The surface of interest on the Nmd3 N-terminal domain-containing protein from Archaeoglobi spanned a stretch of β-sheet, its adjoining loops and part of a helix. The binder was a 70-residue miniprotein. All structures and binding outcomes here were predicted, with no experimental measurements behind them.

Target sequence: MHPAKVQLRGFGGREIENLLKATNAEVLKVKEGVDLYFSDVNDARFFISKLKRIFRVRIKMSTESMGFKSRGKYLFVYCLRREK

Starting binder sequence: FSREPIVISADGKFLIFRPLPGGVEVEVDMPLRDQRRALRYLRRRARELGDEKTADAIQAMIEEVKAQMQ

A model of the two together, with the target as the first chain:
């Protein structure tokens, strides 16, 4: 079980309200949009899959080292930007 | 492996690949199977150049794309 971060950018608050209410992520509203913190990456993937079926999005995925104790492990961060 | 971004594009779809000191970054606007194909190409290129750390990071991206396809 790996944590994941999903960043939503360019969405209107009303258009994603129901998706945000249905998720078990910790939701943080920030100046640039909404950040979602998932304790389980599978829940993040499910959320992304649902969002992609509704909206056209541009996706940026990045990896970060988890520090020296986590050699060969990566933290995934997903930034989803609303198109159209 | 170069530090310059690598762009793979066709028909208005794209994948932009950037090596990072601690991993890799990809920006995508293309179907998942096309992303996987592009990442496999980039992994092969990294291996051909002997850049196993970049190749391993690309492999992690391939596994994530595969997980999203199911």
């Amino acid at each position: 079980m790996h944590p994941a971060k999903v960043q939503l950018r360019g969405f209107g608050g009303r258009e994603i309200e129901n998706l945000l209410k249905a998720t078990n992520a910790e939701v943080l509203k920030v100046k640039e949009g909404v950040d979602l913190y998932f304790s389980d990456v599978n829940d993040a993937r499910f959320f992304i899959s649902k969002l992609k079926r509704i909206f056209r999005v541009r996706i940026k995925m990045s990896t970060e080292s988890m520090g020296f104790k986590s050699r060969g492990k990566y933290l995934f961060v997903y930034c989803l930007r609303r198109e159209k | 492996f170069s530090r310059e971004p690598i762009v793979i594009s066709a028909d208005g779809k794209f994948l932009i690949f950037r090596p990072l000191p601690g991993g890799v970054e990809v920006e995508v606007d293309m179907p998942l199977r096309d992303q996987r194909r592009a990442l496999r190409y980039l992994r092969r290129r990294a291996r051909e150049l002997g850049d196993e750390k970049t190749a391993d990071a690309i492999q992690a991206m391939i596994e994530e794309v595969k997980a999203q396809m199911q």

On the target, I59 through E64, F76 and Y78 lay in strands, S65 and Y74 in loops, and V41 and R45 in a helix. Each variant was built on and compared with the reference, the best design up to that point. The first reference was the starting binder, which the model could not place reliably on the target.

## Variant 1: strand 3 and helix 2

E25->V + A67->M replaced an acid on binder strand 3 with a branched hydrophobe and lengthened a side chain on helix 2. Neither old residue had assignable contacts. Predicted affinity for the target was reduced. The variant also lacked a reliable pose, so no contact explained the drop. Both edits were discarded.

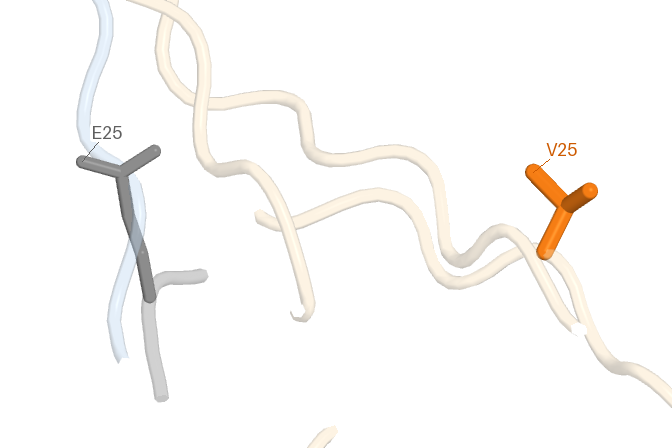
E25->V with the designs overlaid and no target residue near enough to draw; close-ups show old side chains in gray, new ones in orange and target residues in blue. In every panel, a dashed line is a polar contact in that particular model; the text counts only contacts that most of the models share.

## Variant 2: strands 2 and 3, helix 1

L20->F + E25->N + E27->H + L32->Y put aromatics on binder strand 2 and helix 1 and removed two acids from strand 3, all at positions without known partners. The binder was predicted to hold on more loosely than the reference. Its placement remained uncertain, and the edits were dropped.

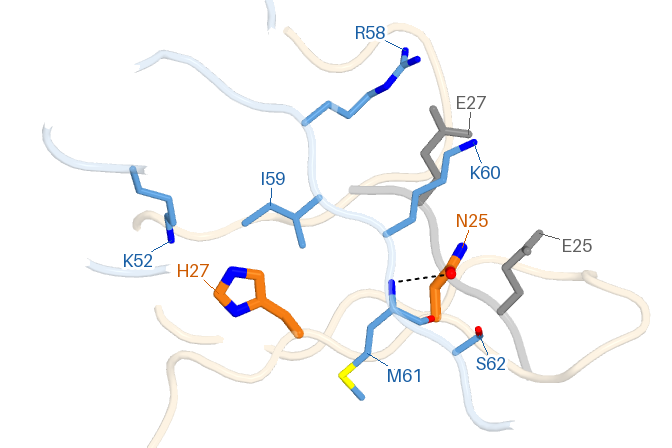
E25->N + E27->H, shown with target K52 and R58 through S62.

## Variant 3: strand 3 and helix 2

V28->L + Q68->E enlarged a hydrophobe on binder strand 3 and added a negative charge to helix 2. The old residues' contacts were unknown. Against the reference, the computed outcome was a loss. No dependable complex emerged to suggest why, and neither edit was kept.

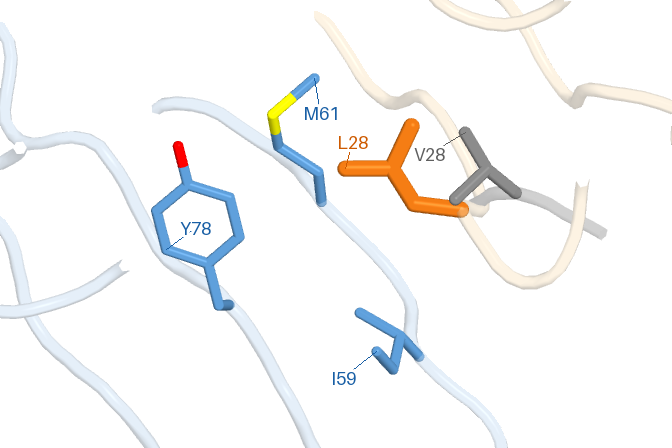
V28->L with the designs overlaid, shown with target I59, M61 and Y78.

## Variant 4: a loop and helix 2

D29->E + M61->I lengthened a binder loop acid and swapped a flexible methionine on helix 2 for a β-branched residue. Neither position had an established partner. The pair gave a worse predicted binder, still with no settled pose to interpret, and was set aside.

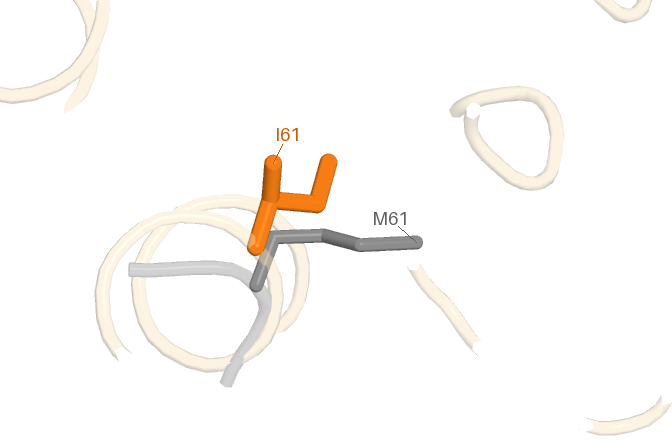
M61->I with the designs overlaid and no target residue within drawing range.

## Variant 5: strand 3

G23->D + E25->F gave a binder glycine an acidic side chain and turned a nearby acid into an aromatic. What the originals touched could not be determined. Modelled binding came out weaker than for the reference. Docking stayed unresolved, as did the cause, and the reference stood.

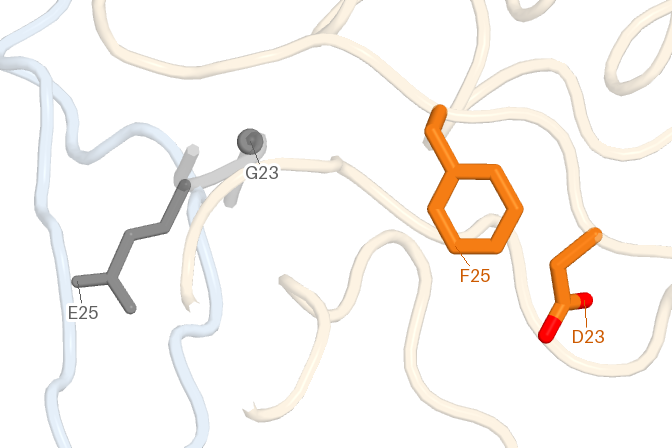
G23->D + E25->F with the designs overlaid and no target residue close enough to appear.

## Variant 6: strand 3 and helix 1

E25->M + L32->F placed a flexible hydrophobe on binder strand 3 and an aromatic on helix 1, again without known contacts to start from. Predicted affinity fell, and both edits were rejected. No replacement of binder E25 had yet yielded a credible pose, though each had come with other edits.

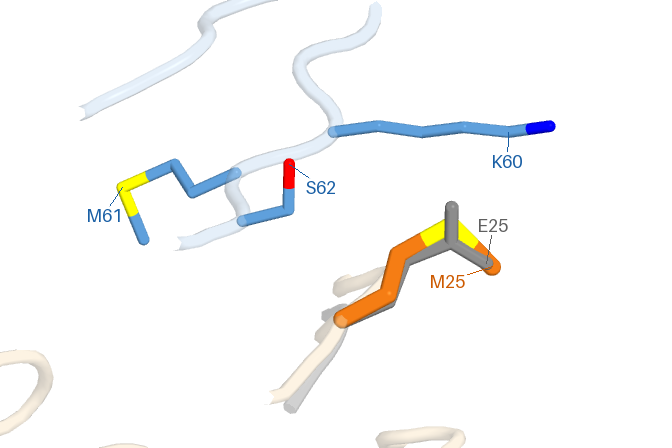
E25->M, shown with target K60, M61 and S62.

## Variant 7: a loop and helix 2

G22->N + D56->N introduced asparagines in the binder loop before strand 3 and on helix 2, where the old residues had no defined contacts. The binder was expected to grip more tightly than the reference, and both edits were carried forward.

A credible pose appeared. Binder N22 formed a backbone-to-backbone hydrogen bond with target S65, while binder N56 only grazed target Y74. Asparagine suits many turn geometries and is less flexible than glycine, so it may have steadied the loop for pairing. The two edits were not tested separately.

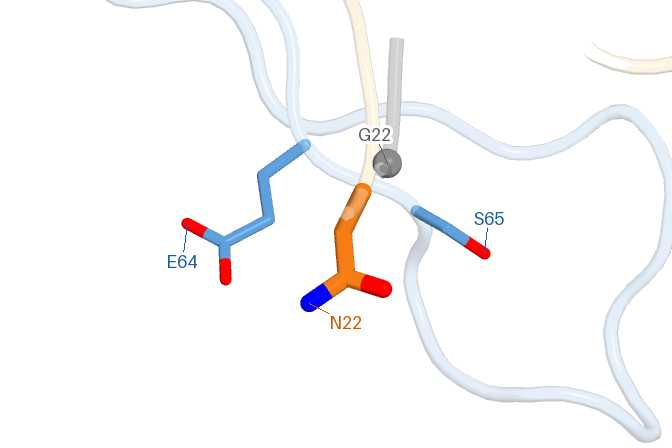
G22->N, shown with target E64 and S65.

## Variant 8: strand 3 and both helices

The edits were V28->S + L49->A + A57->L + M61->S. Binder V28 had been hydrogen-bonded through its backbone to target I59, and binder L49, on helix 1, had no persistent target contact. On helix 2, A57 had rested on target Y74, and binder M61 on target M61, S62 and F76. The predicted outcome was a large gain over the reference, and all four edits were kept.

Binder L57 reached target T63 as well as Y74, and binder S61 hydrogen-bonded to that same threonine. Binder S28 only brushed target I59, and A49 stayed off the interface. Elsewhere, binder N22 added a hydrogen bond to the target S65 backbone, and binder E64 settled against target M61. Binder V26 and E27 lost packing on target M61 and R58 respectively, and binder R18 came near the like-charged target K60.

Plausibly, the leucine filled open space while the small serine let helix 2 sit closer, but no single edit could be credited.

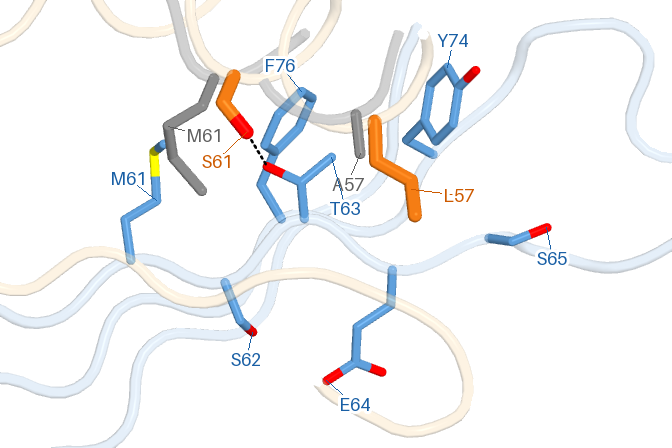
A57->L + M61->S, shown with target M61 through S65, Y74 and F76.

## Variant 9: strand 3 and helix 2

E25->A + V26->Y + E27->V + E64->D altered the middle of binder strand 3 and shortened an acid on helix 2. Binder E25 had lain against target K60 and S62, and V26 had paired with the target M61 backbone. Binder E27 had touched target K60 and formed a salt bridge with R58. Binder E64 had salt-bridged target R45, hydrogen-bonded to Y78 and packed against target M61, F76 and Y78.

The result was a much worse predicted binder, with no reliable pose, and was discarded. Disturbing both the strand and the helix left several possible causes.

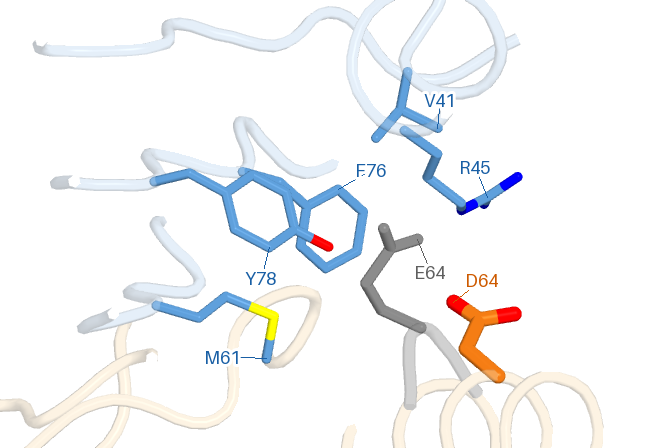
E64->D with the designs overlaid, shown with target V41, R45, M61, F76 and Y78.

## Variant 10: strand 2 and helix 2

R18->V + E64->D removed the binder's positive charge near target K60 and shortened the acid that engaged target R45 and Y78. Computed binding came out far weaker than for the reference, and neither edit survived.

The pose became uncertain. Relieving charge repulsion should help in principle, so suspicion fell on the aspartate, which is one methylene shorter and may not have reached those partners. An effect of the valine could not be excluded.

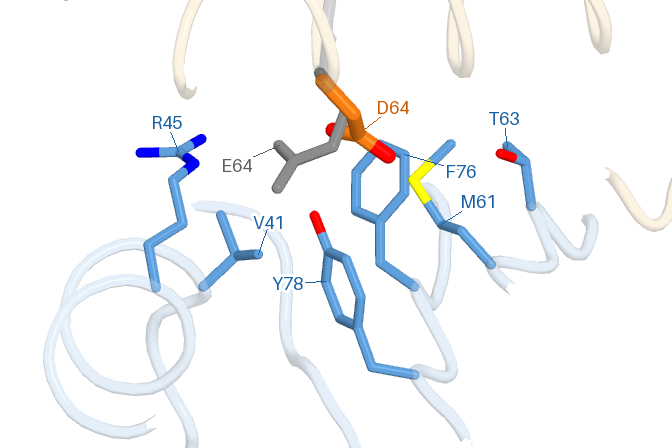
E64->D with the designs overlaid, shown with target R45, M61, T63, F76 and Y78.

## Variant 11: strand 3 and helix 1

E25->Q + L32->P neutralized the binder acid lying against target K60 and S62 and put proline in helix 1, where the leucine had no lasting target contact. Predicted affinity improved, and this variant became the reference.

Binder Q25 kept the packing and added a hydrogen bond to target S62, while P32 remained away from the target. Binder L57 gained contact with target E64, and binder Q68 stopped packing on target Y78. Glutamine has glutamate's reach but can also donate hydrogen bonds, which may have suited the serine. The proline could have contributed indirectly.

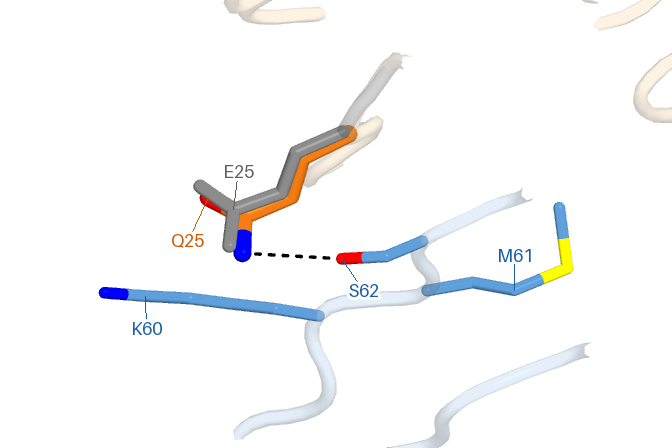
E25->Q, shown with target K60, M61 and S62.

## Variant 12: a loop and helix 2

N22->L + E64->D replaced the binder asparagine that hydrogen-bonded to and packed on target S65, and shortened the acid held by target R45 and Y78. The binder was predicted to hold on far more loosely than the reference, so both edits were dropped.

No trustworthy pose remained. Leucine has no side-chain hydrogen-bonding group, which may have mattered. Every variant carrying E64->D had also fared badly, although that edit was never made alone.

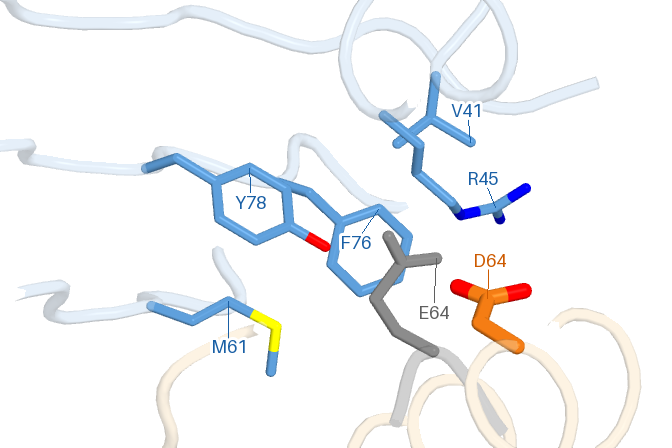
E64->D with the designs overlaid, shown with target V41, R45, M61, F76 and Y78.

## Variant 13: strands 2 and 3, helix 2

The edits were R18->Y + L20->K + E27->D + A60->V. Binder R18 had been near target K60, L20 had skimmed target S62, E27 had packed on target K60, and A60 on target Y74. The modelled outcome was a large loss against the reference, which stayed in place.

The binder no longer docked consistently. A shorter acid may have lost contact with the target lysine, or valine may have crowded the target tyrosine, but these possibilities could not be separated.

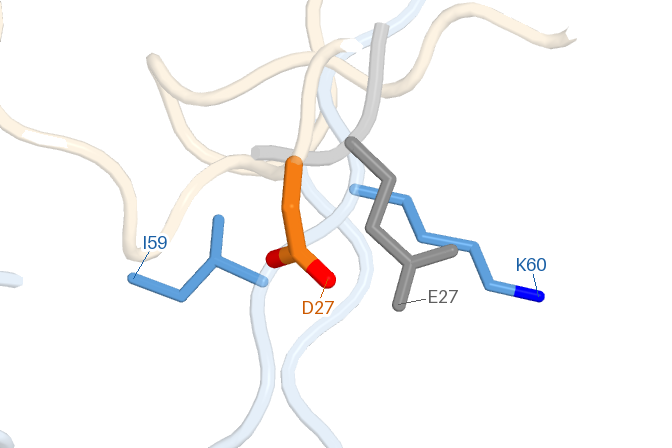
E27->D with the designs overlaid, shown with target I59 and K60.

## Variant 14: helix 2

E64->F + V65->L enlarged two neighboring binder residues. The glutamate had engaged target R45, M61, F76 and Y78, while the valine had only light contact with target M61. The pair made a far worse predicted binder, lacked a dependable pose and was rejected.

Phenylalanine might seem suited to those aromatic neighbors, but it can form neither the salt bridge nor the hydrogen bond. Together with the aspartate variants, this suggested a need for both charge and reach.

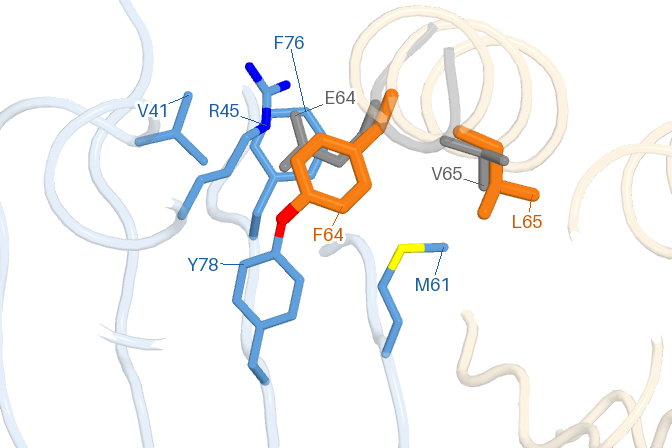
E64->F + V65->L, shown with target V41, R45, M61, F76 and Y78.

## Variant 15: a loop and strand 3

N22->G + E27->V restored glycine at the binder position touching target S65 and removed the acid resting on target K60. Predicted binding came out much weaker than for the reference, and the edits were not retained.

The pose was lost again. No design with glycine or leucine at binder position 22 had docked convincingly, consistent with asparagine securing the loop. Losing the acid beside a target lysine could also have hurt.

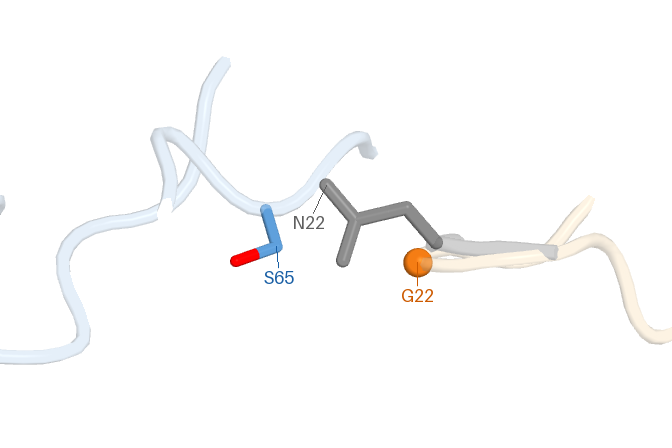
N22->G, shown with target S65.

## Variant 16: strands 2 and 3, helix 2

The edits were R18->K + G23->Y + V26->L + L57->I. Binder R18 had sat near target K60, G23 had grazed target T63 and E64, and V26 had paired with the target M61 backbone. Binder L57 had covered target T63, E64 and Y74. Expected affinity was sharply reduced, and the set was discarded.

Without a reliable pose, the cause stayed open. Tyrosine may not have fitted in the glycine's place, or isoleucine's earlier branch may have spoiled the helix packing.

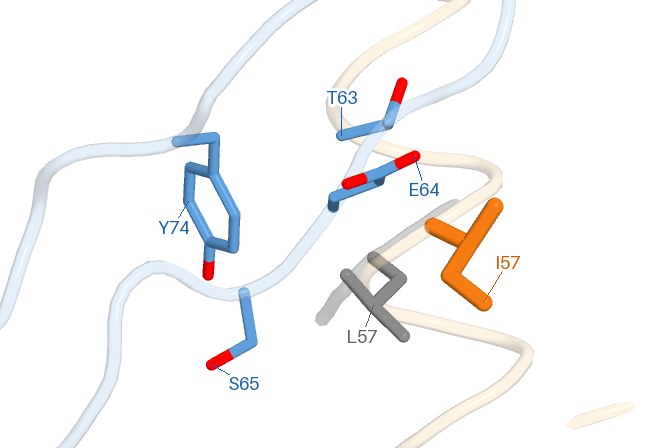
L57->I with the designs overlaid, shown with target T63, E64, S65 and Y74.

## Variant 17: strand 3 and helix 2

V24->I + A67->I added bulk where binder V24 had paired with the target T63 backbone and binder A67 had rested against target R45. The binder was modelled to grip far more loosely than the reference, and neither edit was kept.

Its placement became unreliable. The larger change, at binder position 67, might have displaced target R45 from its salt bridge, though crowding along the strand was also possible.

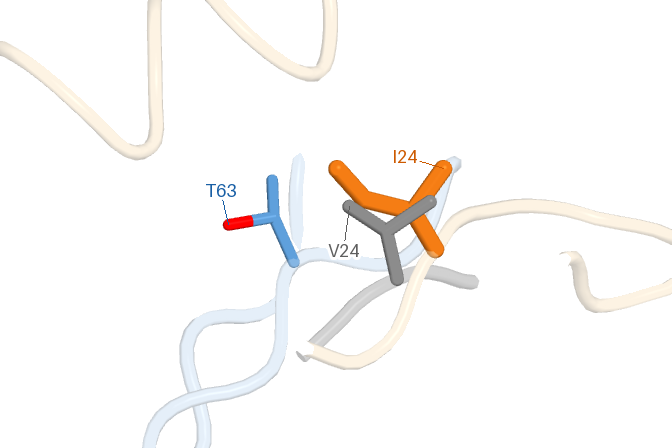
V24->I, shown with target T63.

## The best design and what the predictions favored

Variant 11 was the best overall, with a confidently modelled interface and far stronger predicted binding than the start. It carried G22->N + E25->Q + V28->S + L32->P + L49->A + D56->N + A57->L + M61->S.

Final binder sequence: FSREPIVISADGKFLIFRPLPNGVQVESDMPPRDQRRALRYLRRRAREAGDEKTANLIQASIEEVKAQMQ

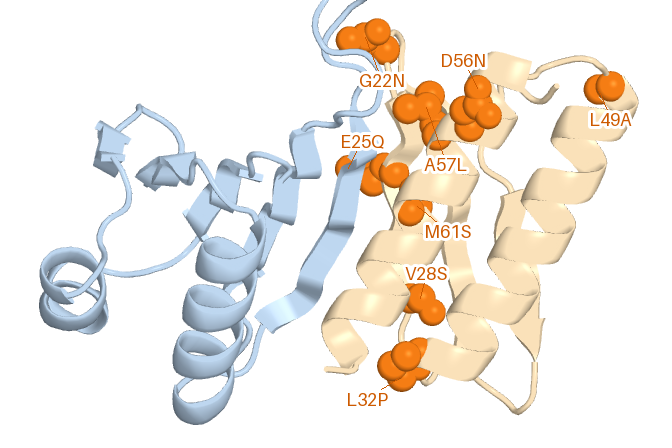
The whole final complex, with the target in pale blue, the binder in pale orange and side chains that differ from the start as orange spheres.

The predictions favored a binder strand paired along the target's sheet, with a helix packed beside it. Binder N22, V24 and V26 made backbone hydrogen bonds to target S65, T63 and M61 respectively. The preferred side chains there were asparagine at 22, compact valines at 24 and 26, a long neutral amide at 25 for target S62, and glutamate at 27 against target K60.

On binder helix 2, they favored leucine at 57 over target T63, E64 and Y74, and a small hydroxyl at 61 for target T63. Alanines at 60 and 67 fitted against target Y74 and R45, and glutamine at 68 hydrogen-bonded to target Y78. Binder position 64 appeared to need a full-length glutamate, reaching target R45 and Y78 while lying across target M61 and F76.

The changes to avoid, according to these predictions, were shortening or replacing binder E64 or E27, giving up N22, and adding bulk at binder positions 23, 24, 26, 60 or 67. All of these warnings came from combined edits, so they marked likely sensitivities only. Binder R18 remained close to the like-charged target K60, and no variant that replaced it improved predicted binding.